# Reading a nanobody interface on prefoldin subunit 6

The starting design is a nanobody (VHH) that lies against helices of its target, probable prefoldin subunit 6 from Aculeata, using all three CDR loops and part of its framework. Every structure and change in binding here comes from computation, not experiment.

Target sequence: MVEEIQKKLQAEIDKFNQVQKDYNKALRTRQILDGQLNENIAVKKELDLLKSEDEVFKLIGPCLIKQYLEEAKQNVTKRMDYISSELKRTEELITTLDKKQDVHRETLEKLQQMFQQAQVKASLAGIKT

Starting nanobody: QVQLQESGGGVVGPGGSLRLACAFSGRISDLNSMAWFRQTPGEERDFVAAINLKYDITSYGDFVEGRFTITRDNAKNTVNLQMNFLKPEDTADYYCAASESWATPTDYDYWGQGTQVTVSS

The predicted pose of the binder on its target:
């Protein structure tokens, strides 16, 4: 009985540690995605300024430059949309992992209490010789 | 070596449905993320949907608007894309991608060859 509780306790510790590792990885992923989004926001702002100030486009084929500019804006927008979707998924993952940590912590507390009770019971049984 | 194989593409009328499947040769437990992208000729790829394979957390491109659903089937080692209420603008080559890391936009390690979806008017 004590040995079985000890095995369950160790298994739960391992699960809790894995969830903590995944949680820290998710936080790091969020930080990377936030940085990438901010970079693309800055690029989009610069591209929008070029459109509003067409006289900045010199005499290097204005029709071709407009096509290139529109393609660049579309590509940045598609990238921003993807990054935003991944941020939403990562935030949901962080929330899910936080809840899992709480569940494992509660289970660990219960198993620790059961282990202590089983040790006391085993000690009392040894006294009754 | 990891390989991805798409299937389920075809021709459908507007408002119709298709179910794409992406089979993974290798252990799915080595992957953290799988995704669907689409591409029309002359354009860059659009993000369609992604799933975290460990926790089943999903995301979708804005244009999906609730019409598509990504799911996984561990028994078949597949990730599926159910596409409902298809529009002519959904016509594209659909690609499956997978990553061993928790993906960033540029970090999918493996790509399939694509399957064509055509929504005829």
């Amino acid at each position: 009985m004590v040995e079985e509780i000890q095995k369950k306790l160790q298994a739960e510790i391992d699960k809790f540690n894995q969830v903590q590792k995944d949680y820290n990885k998710a936080l790091r992923t969020r930080q990377i995605l936030d940085g990438q989004l901010n970079e693309n926001i800055a690029v989009k702002k610069e591209l929008d300024l070029l459109k509003s100030e067409d006289e900045v486009f010199k005499l290097i084929g204005p029709c071709l430059i407009k096509q290139y500019l529109e393609e660049a804006k579309q590509n940045v927008t598609k990238r921003m949309d993807y990054i935003s979707s991944e941020l939403k998924r990562t935030e949901e993952l962080i929330t899910t992992l936080d809840k899992k940590q709480d569940v494992h912590r509660e289970t660990l507390e219960k198993l620790q209490q059961m282990f202590q009770q089983a040790q006391v019971k085993a000690s009392l049984a040894g006294i009754k010789t | 070596q990891v390989q991805l194989q798409e299937s389920g593409g075809g021709v459908v009328g507007p408002g119709g449905s298709l179910r794409l499947a992406c089979a993974f040769s290798g252990r799915i437990s080595d992957l953290n993320s799988m995704a669907w992208f689409r591409q029309t000729p002359g354009e860059e790829r659009d993000f369609v949907a992604a799933i975290n394979l460990k926790y089943d957390i999903t995301s979708y491109g804005d244009f999906v608007e609730g019409r598509f659903t990504i799911t996984r089937d561990n028994a078949k080692n597949t990730v599926n894309l159910q596409m409902n209420f298809l529009k002519p603008e959904d016509t594209a080559d659909y690609y499956c991608a997978a990553s061993e890391s928790w993906a960033t936009p540029t970090d999918y390690d493996y790509w399939g060859q694509g399957t064509q979806v055509t929504v005829s008017s």

Residues are numbered sequentially along each chain, not by an antibody scheme. In the nanobody's framework, Phe37 and Phe47 rest on target Tyr82, while Glu43 and Asp46 form salt bridges with target Lys78. The loops cover a mixed surface, where target Leu93 and Leu97 lie among the charged Asp22, Lys25 and Arg89. Each variant is built from and compared with the baseline, the best design so far.

## 1. Ser33 to Asp, Tyr55 to Arg

Binder Ser33 in CDR1 hydrogen-bonds to target Arg89. Binder Tyr55 in CDR2 hydrogen-bonds to target Asp22 and lies against Leu93, Leu97 and Lys100. What happens when both become charged?

Prediction: The variant scores far below the baseline, with no reliable pose. Both charges look complementary, but losing an aromatic ring beside the leucines may outweigh that.

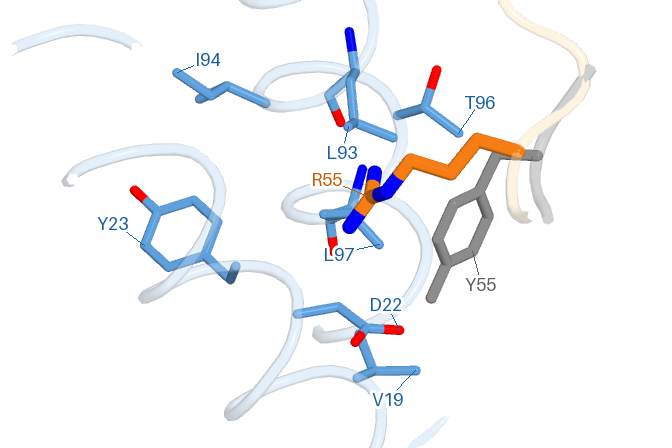
Tyr55 to Arg, overlaid on the baseline pose near target Asp22, Leu93 and Leu97, with the old side chain gray, the new one orange and target residues blue. Dashes in these pictures mark polar contacts in a single prediction; some don't hold up in repeat predictions, and the text doesn't count them.

## 2. Tyr55 to His, Ile57 to Leu

Near Tyr55 in CDR2, binder Ile57 presses against target Arg89, Glu92 and Leu93. How do a smaller ring and a differently branched side chain fare?

Prediction: These swaps are predicted to destabilize the complex greatly, leaving its arrangement uncertain. Histidine is shorter and more polar than tyrosine and may cover the leucines poorly, though either swap could be responsible.

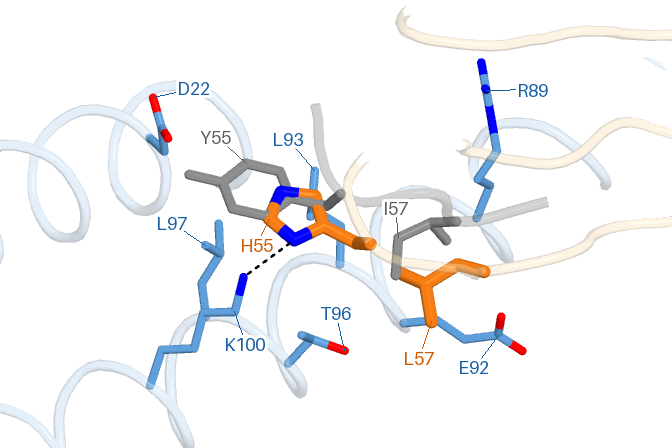
Tyr55 to His and Ile57 to Leu, with target Asp22, Arg89, Leu93 and Leu97.

## 3. Ser33 to Asn, Tyr55 to His, Pro105 to Gln

Binder Pro105 in CDR3 nestles against target Leu33 and Tyr82. What follows when it changes along with the hydrogen-bond partners of target Arg89 and Asp22?

Prediction: The result is far inferior by the score, and its contacts cannot be trusted. Besides the loss of tyrosine, a flexible, polar glutamine may suit this patch less than compact proline.

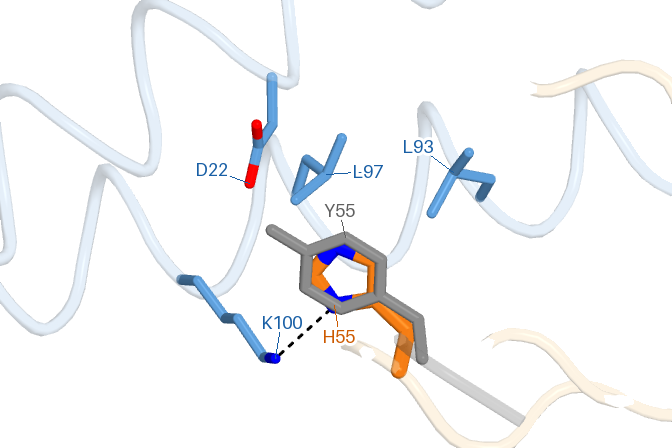
Tyr55 to His beside target Asp22, Leu93, Leu97 and Lys100.

## 4. Ser59 to Arg, Trp102 to Phe

Binder Ser59 in CDR2 hydrogen-bonds to target Glu86 and touches Ser85 and Arg89. Binder Trp102 in CDR3 covers target Asp22, Lys25, Ala26 and Leu93. What if the first grows and the second shrinks?

Prediction: The pair scores far below the baseline and cannot be placed with confidence. One plausible cause is a bulky positive side chain crowding target Arg89.

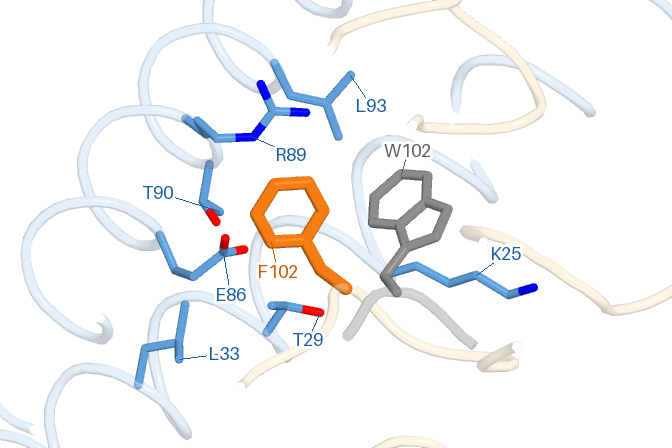
Trp102 to Phe among target Lys25, Thr29, Arg89 and Leu93.

## 5. Tyr55 to Asp, Pro105 to Met

Binder Tyr55 reaches target Asp22, and binder Pro105 meets target Leu33 and Tyr82. How do an acid and a flexible hydrophobic chain serve there?

Prediction: They are predicted to destabilize the complex severely, and no dependable pose emerges. The new aspartate may repel target Asp22, while methionine gives up proline's backbone constraint.

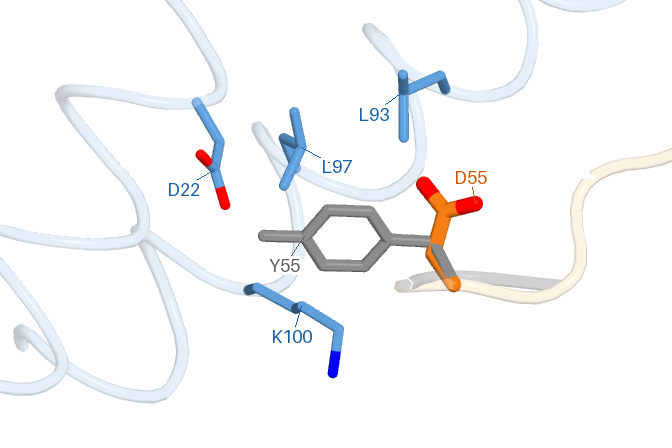
Tyr55 to Asp, overlaid on the baseline pose near target Asp22, Leu93 and Lys100.

## 6. Tyr55 to Phe, Ile57 to Val, Trp102 to Phe

All three binder residues touch target Leu93, and each swap trims a side chain while keeping it hydrophobic. What is their combined effect?

Prediction: By the score, this variant is far inferior, with its placement unresolved. Phe55 lacks the hydroxyl that bonds to target Asp22, a possible cause that these simultaneous swaps cannot isolate.

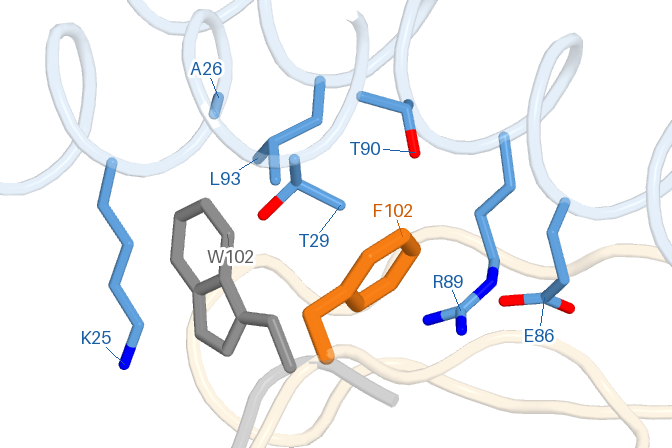
Trp102 to Phe, overlaid on the baseline pose near target Lys25, Ala26 and Leu93.

## 7. Lys54 to Phe, Pro105 to Glu

Binder Lys54 in CDR2 forms a salt bridge with target Asp22, and binder Pro105 sits on target Leu33 and Tyr82. What comes of removing one charge and adding another?

Prediction: The variant falls far below the baseline score, without a trustworthy pose. Phenylalanine cannot make the salt bridge, and glutamate probably suits the nonpolar patch poorly.

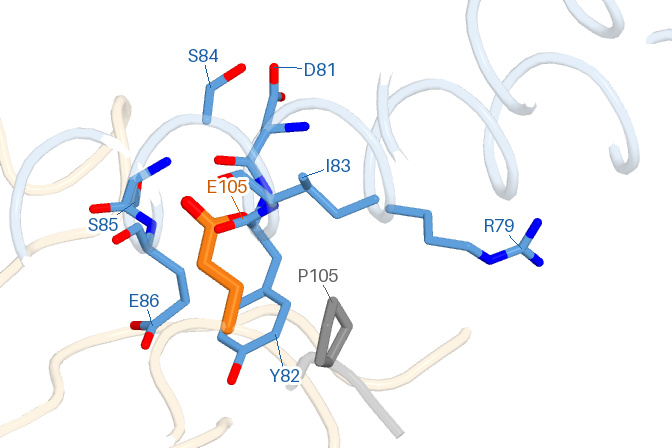
Pro105 to Glu, overlaid on the baseline pose near target Tyr82 and Glu86.

## 8. Ser33 to Asp, Trp102 to Met

Binder Ser33 hydrogen-bonds to target Arg89, while binder Trp102 spans target Asp22, Lys25, Ala26 and Leu93. How do an acid and a slimmer hydrophobic chain compare?

Prediction: The pair is predicted to stabilize the complex and becomes the baseline. Binder Asp33 forms a salt bridge with target Arg89, and Met102 keeps tryptophan's contacts except target Asp22. Charge pairing plausibly helps, though the swaps share the credit. This also points to Tyr55 to Arg as the problem in variant 1.

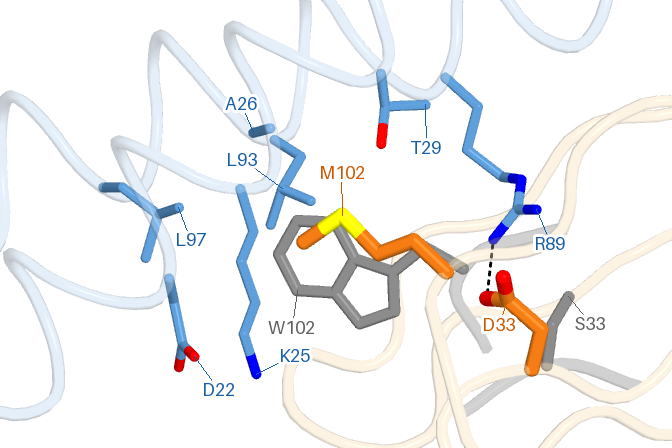
Trp102 to Met and Ser33 to Asp, with target Lys25, Ala26, Arg89 and Leu93.

## 9. Tyr55 to Phe, Ile57 to Lys

Binder Tyr55 still bonds to target Asp22, and binder Ile57 touches target Arg89, Glu92, Leu93 and now Thr96. What if the hydroxyl goes and a positive charge arrives?

Prediction: This variant scores far below the new baseline, and its pose is uncertain. Lysine could pair with target Glu92, but repulsion from Arg89 and the missing hydroxyl may matter more.

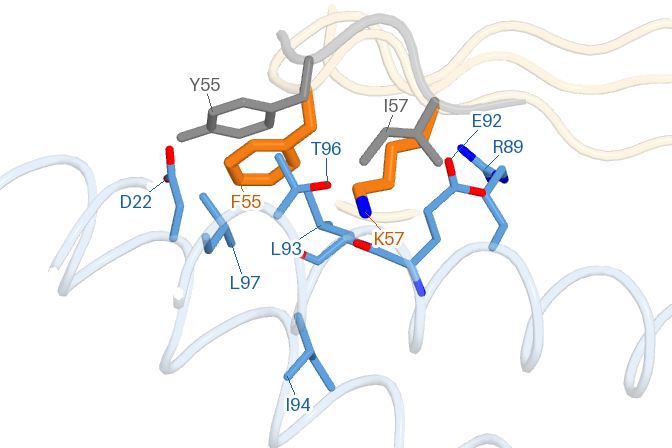
Tyr55 to Phe and Ile57 to Lys, overlaid on the baseline pose near target Asp22, Arg89 and Glu92.

## 10. Asp30 to Ser, Asn32 to Glu

Neither of these binder CDR1 residues contacts the target consistently. Does moving a negative charge along the loop matter?

Prediction: The variant scores about level with the baseline and is not kept. Binder Glu32 gains a salt bridge with target Lys25, while Ser30 finds no steady partner. Binder Met102 trades target Lys25 for Arg89, and binder Asp33 now sits near the like-charged target Glu86, so gains and costs may cancel.

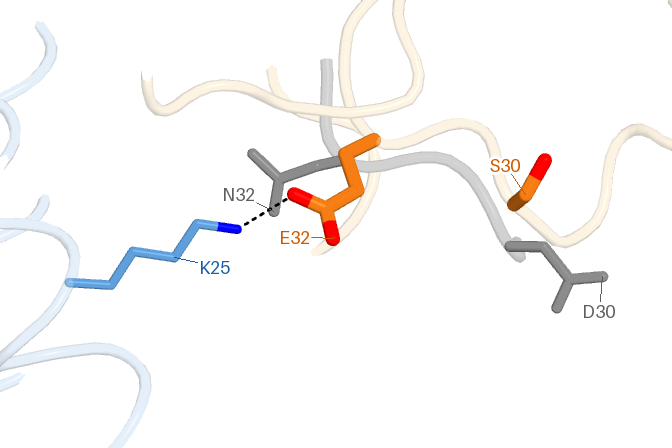
Asn32 to Glu and Asp30 to Ser, with target Lys25.

## 11. Ile57 to Val, Met102 to Phe, Thr106 to Asn

Binder Ile57 and Met102 both lean on target Leu93, while Thr106 in CDR3 only grazes target Gln36. How does the interface respond to these three swaps?

Prediction: The variant is superior by the score, and all three carry forward. Binder Val57 gives up only target Thr96, Phe102 adds target Asp22 to methionine's contacts, and Asn106 brushes target Tyr82. Binder Thr104 also meets target Ile32. A flat ring may fill the site better than methionine, though no swap is isolated. Val57 and Phe102 also appeared in variant 6, deepening suspicion of its Tyr55 swap.

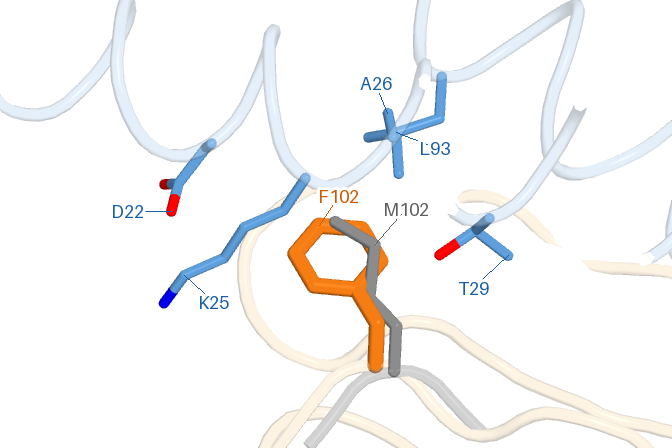
Met102 to Phe among target Asp22, Lys25, Ala26 and Leu93.

## 12. Asn32 to Glu, Met34 to Val

Binder Asn32 and Met34 in CDR1 both lack a regular target partner. What does glutamate do in this company?

Prediction: The pair scores above the baseline and replaces it. Binder Glu32 again bridges to target Lys25, and Asp33 again nears target Glu86. Binder Phe102 leaves target Lys25 and Ala26 for Thr29 and Arg89, and Thr104 loses target Ile32. Val34 makes no steady contact but might adjust the loop. The contacts alone do not explain the difference from variant 10.

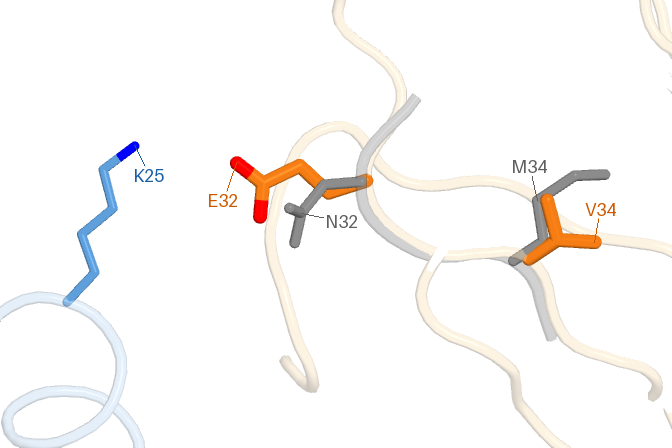
Asn32 to Glu and Met34 to Val, with target Lys25.

## 13. Lys54 to Leu, Ala103 to Leu, Tyr108 to His

Binder Lys54 pairs with target Asp22. In CDR3, Ala103 rests on target Glu86, and Tyr108 skims target Tyr82 and Glu86. How do two leucines and a histidine fare?

Prediction: They are predicted to destabilize the complex greatly, with no reliable placement. Losing the salt bridge is a likely contributor, as in variant 7.

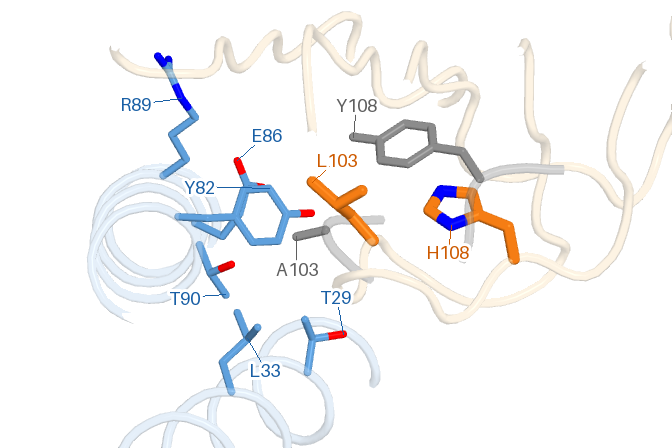
Ala103 to Leu and Tyr108 to His, near target Leu33, Tyr82 and Glu86.

## 14. Ala50 to His, Ala103 to Pro

Binder Ala50 in CDR2 lightly touches target Glu86 and Arg89, and binder Ala103 also meets that glutamate. What happens when rings replace both methyl groups?

Prediction: The variant is far inferior by the score, and the nanobody shifts. Binder His50 presses on target Arg89, which loses its salt bridge to binder Asp33, while Pro103 just reaches target Thr29. Binder Glu44 loses its hydrogen bond to target Asn75. Crowding around the arginine or a stiffened CDR3 could be responsible.

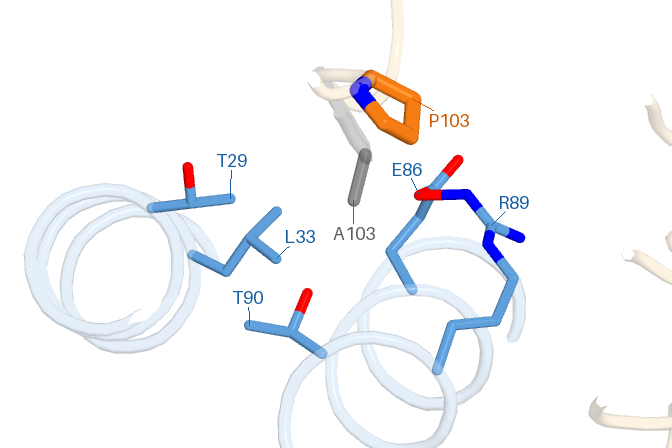
Ala103 to Pro near target Thr29, Glu86 and Arg89.

## 15. Thr58 to Tyr, Ala103 to Glu

Binder Thr58 in CDR2 grazes target Arg89 and Glu92, and binder Ala103 lies against target Glu86. What do larger side chains bring?

Prediction: The score is essentially unchanged, so the baseline stays. Binder Tyr58 remains peripheral, while Glu103 touches target Lys25 and forms a salt bridge with Arg28. Binder Asn106 gains a hydrogen bond to target Tyr82, but Ser59 loses one to target Arg89, perhaps offsetting the gains.

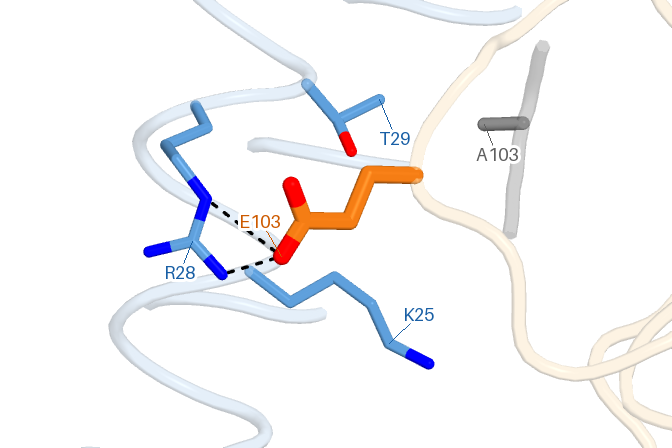
Ala103 to Glu near target Lys25, Arg28 and Thr29, with the baseline binder overlaid on the new pose.

## 16. Asp33 to Pro, Lys54 to His

Binder Asp33 and Lys54 form salt bridges with target Arg89 and Asp22 respectively, though Asp33 also sits near the acidic target Glu86. What if both become largely neutral?

Prediction: The variant scores below the baseline. Binder Pro33 makes only glancing contact, and His54 has no steady partner. Binder Glu32 switches from target Lys25 to Arg89, which may partly compensate for the lost bridges.

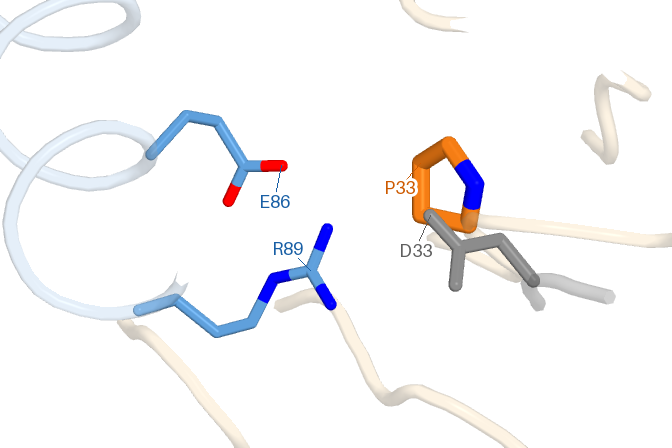
Asp33 to Pro beside target Glu86 and Arg89.

## 17. Val57 to Trp, Phe102 to Asn, Tyr108 to Leu

Binder Val57 and Phe102 both contact target Arg89 and Leu93, while binder Tyr108 skims target Tyr82 and Glu86. What does redistributing their bulk do?

Prediction: These swaps are predicted to destabilize the complex sharply, leaving the pose in doubt. Tryptophan may be too large for its site, and asparagine too small and polar to cover target Leu93.

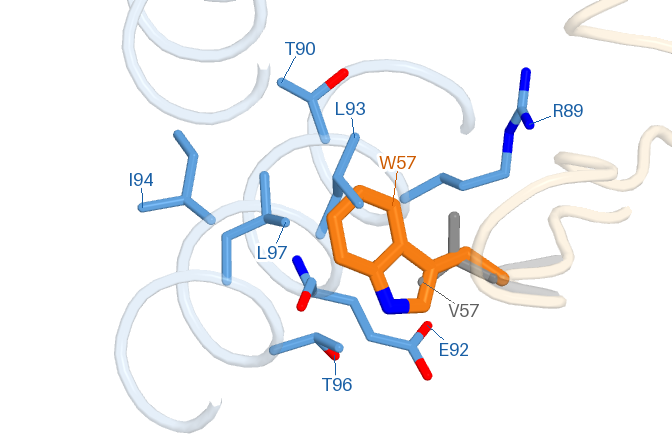
Val57 to Trp, overlaid on the baseline pose near target Arg89, Glu92 and Leu93.

## 18. Tyr55 to Phe, Thr58 to Ile

Binder Tyr55 bonds to target Asp22 and lies along Leu93, Leu97 and Lys100, while binder Thr58 brushes target Arg89 and Glu92. What follows from removing both hydroxyls?

Prediction: The variant is inferior by the score and is set aside. Binder Phe55 still covers the leucines but loses the hydrogen bond and its contact with target Lys100. Binder Ile58 scarcely reaches target Arg89, and Glu44 loses a backbone hydrogen bond to target Lys78. This suggests that tyrosine's hydroxyl matters as well as its ring.

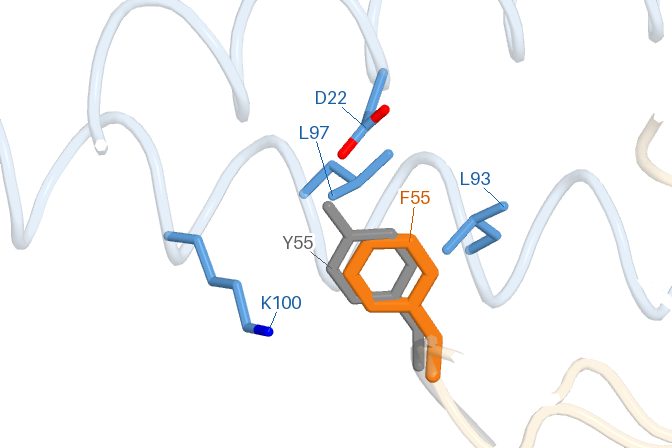
Tyr55 to Phe beside target Asp22, Leu93, Leu97 and Lys100.

## What this target wants from a binder

The best design is variant 12, which scores far above the start and has a confidently predicted interface. It carries Asn32 to Glu, Ser33 to Asp, Met34 to Val, Ile57 to Val, Trp102 to Phe and Thr106 to Asn.

Final nanobody: QVQLQESGGGVVGPGGSLRLACAFSGRISDLEDVAWFRQTPGEERDFVAAINLKYDVTSYGDFVEGRFTITRDNAKNTVNLQMNFLKPEDTADYYCAASESFATPNDYDYWGQGTQVTVSS

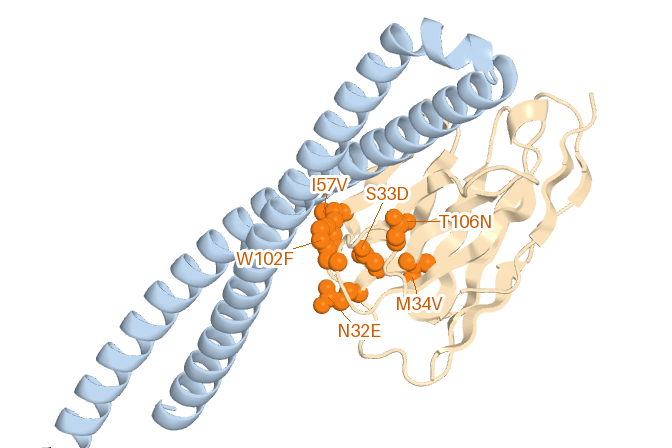
The final complex, with the target pale blue, the binder pale orange and side chains that differ from the start as orange spheres.

The predictions favor hydrophobic cover for target Leu93, supplied by binder Tyr55, a compact branched residue such as Val57, and a sizeable nonpolar one such as Phe102. Around it they favor complementary charges: binder Glu32, Asp33 and Lys54 facing target Lys25, Arg89 and Asp22 respectively. The best model also keeps binder Ser59 hydrogen-bonded to target Glu86 and Arg89, and Pro105 on target Leu33 and Tyr82. The framework's aromatic contacts with target Tyr82 and acidic contacts with Lys78 persist, though no variant tests them.

The predictions disfavor replacing binder Tyr55, Lys54 or Pro105, adding bulky or positive side chains at binder positions 50, 57 and 59 beside target Arg89, and making position 102 small and polar. Because the swaps always come in groups, each of these preferences is an inference. A new salt bridge does not always raise the score, so judge it together with the contacts that change around it.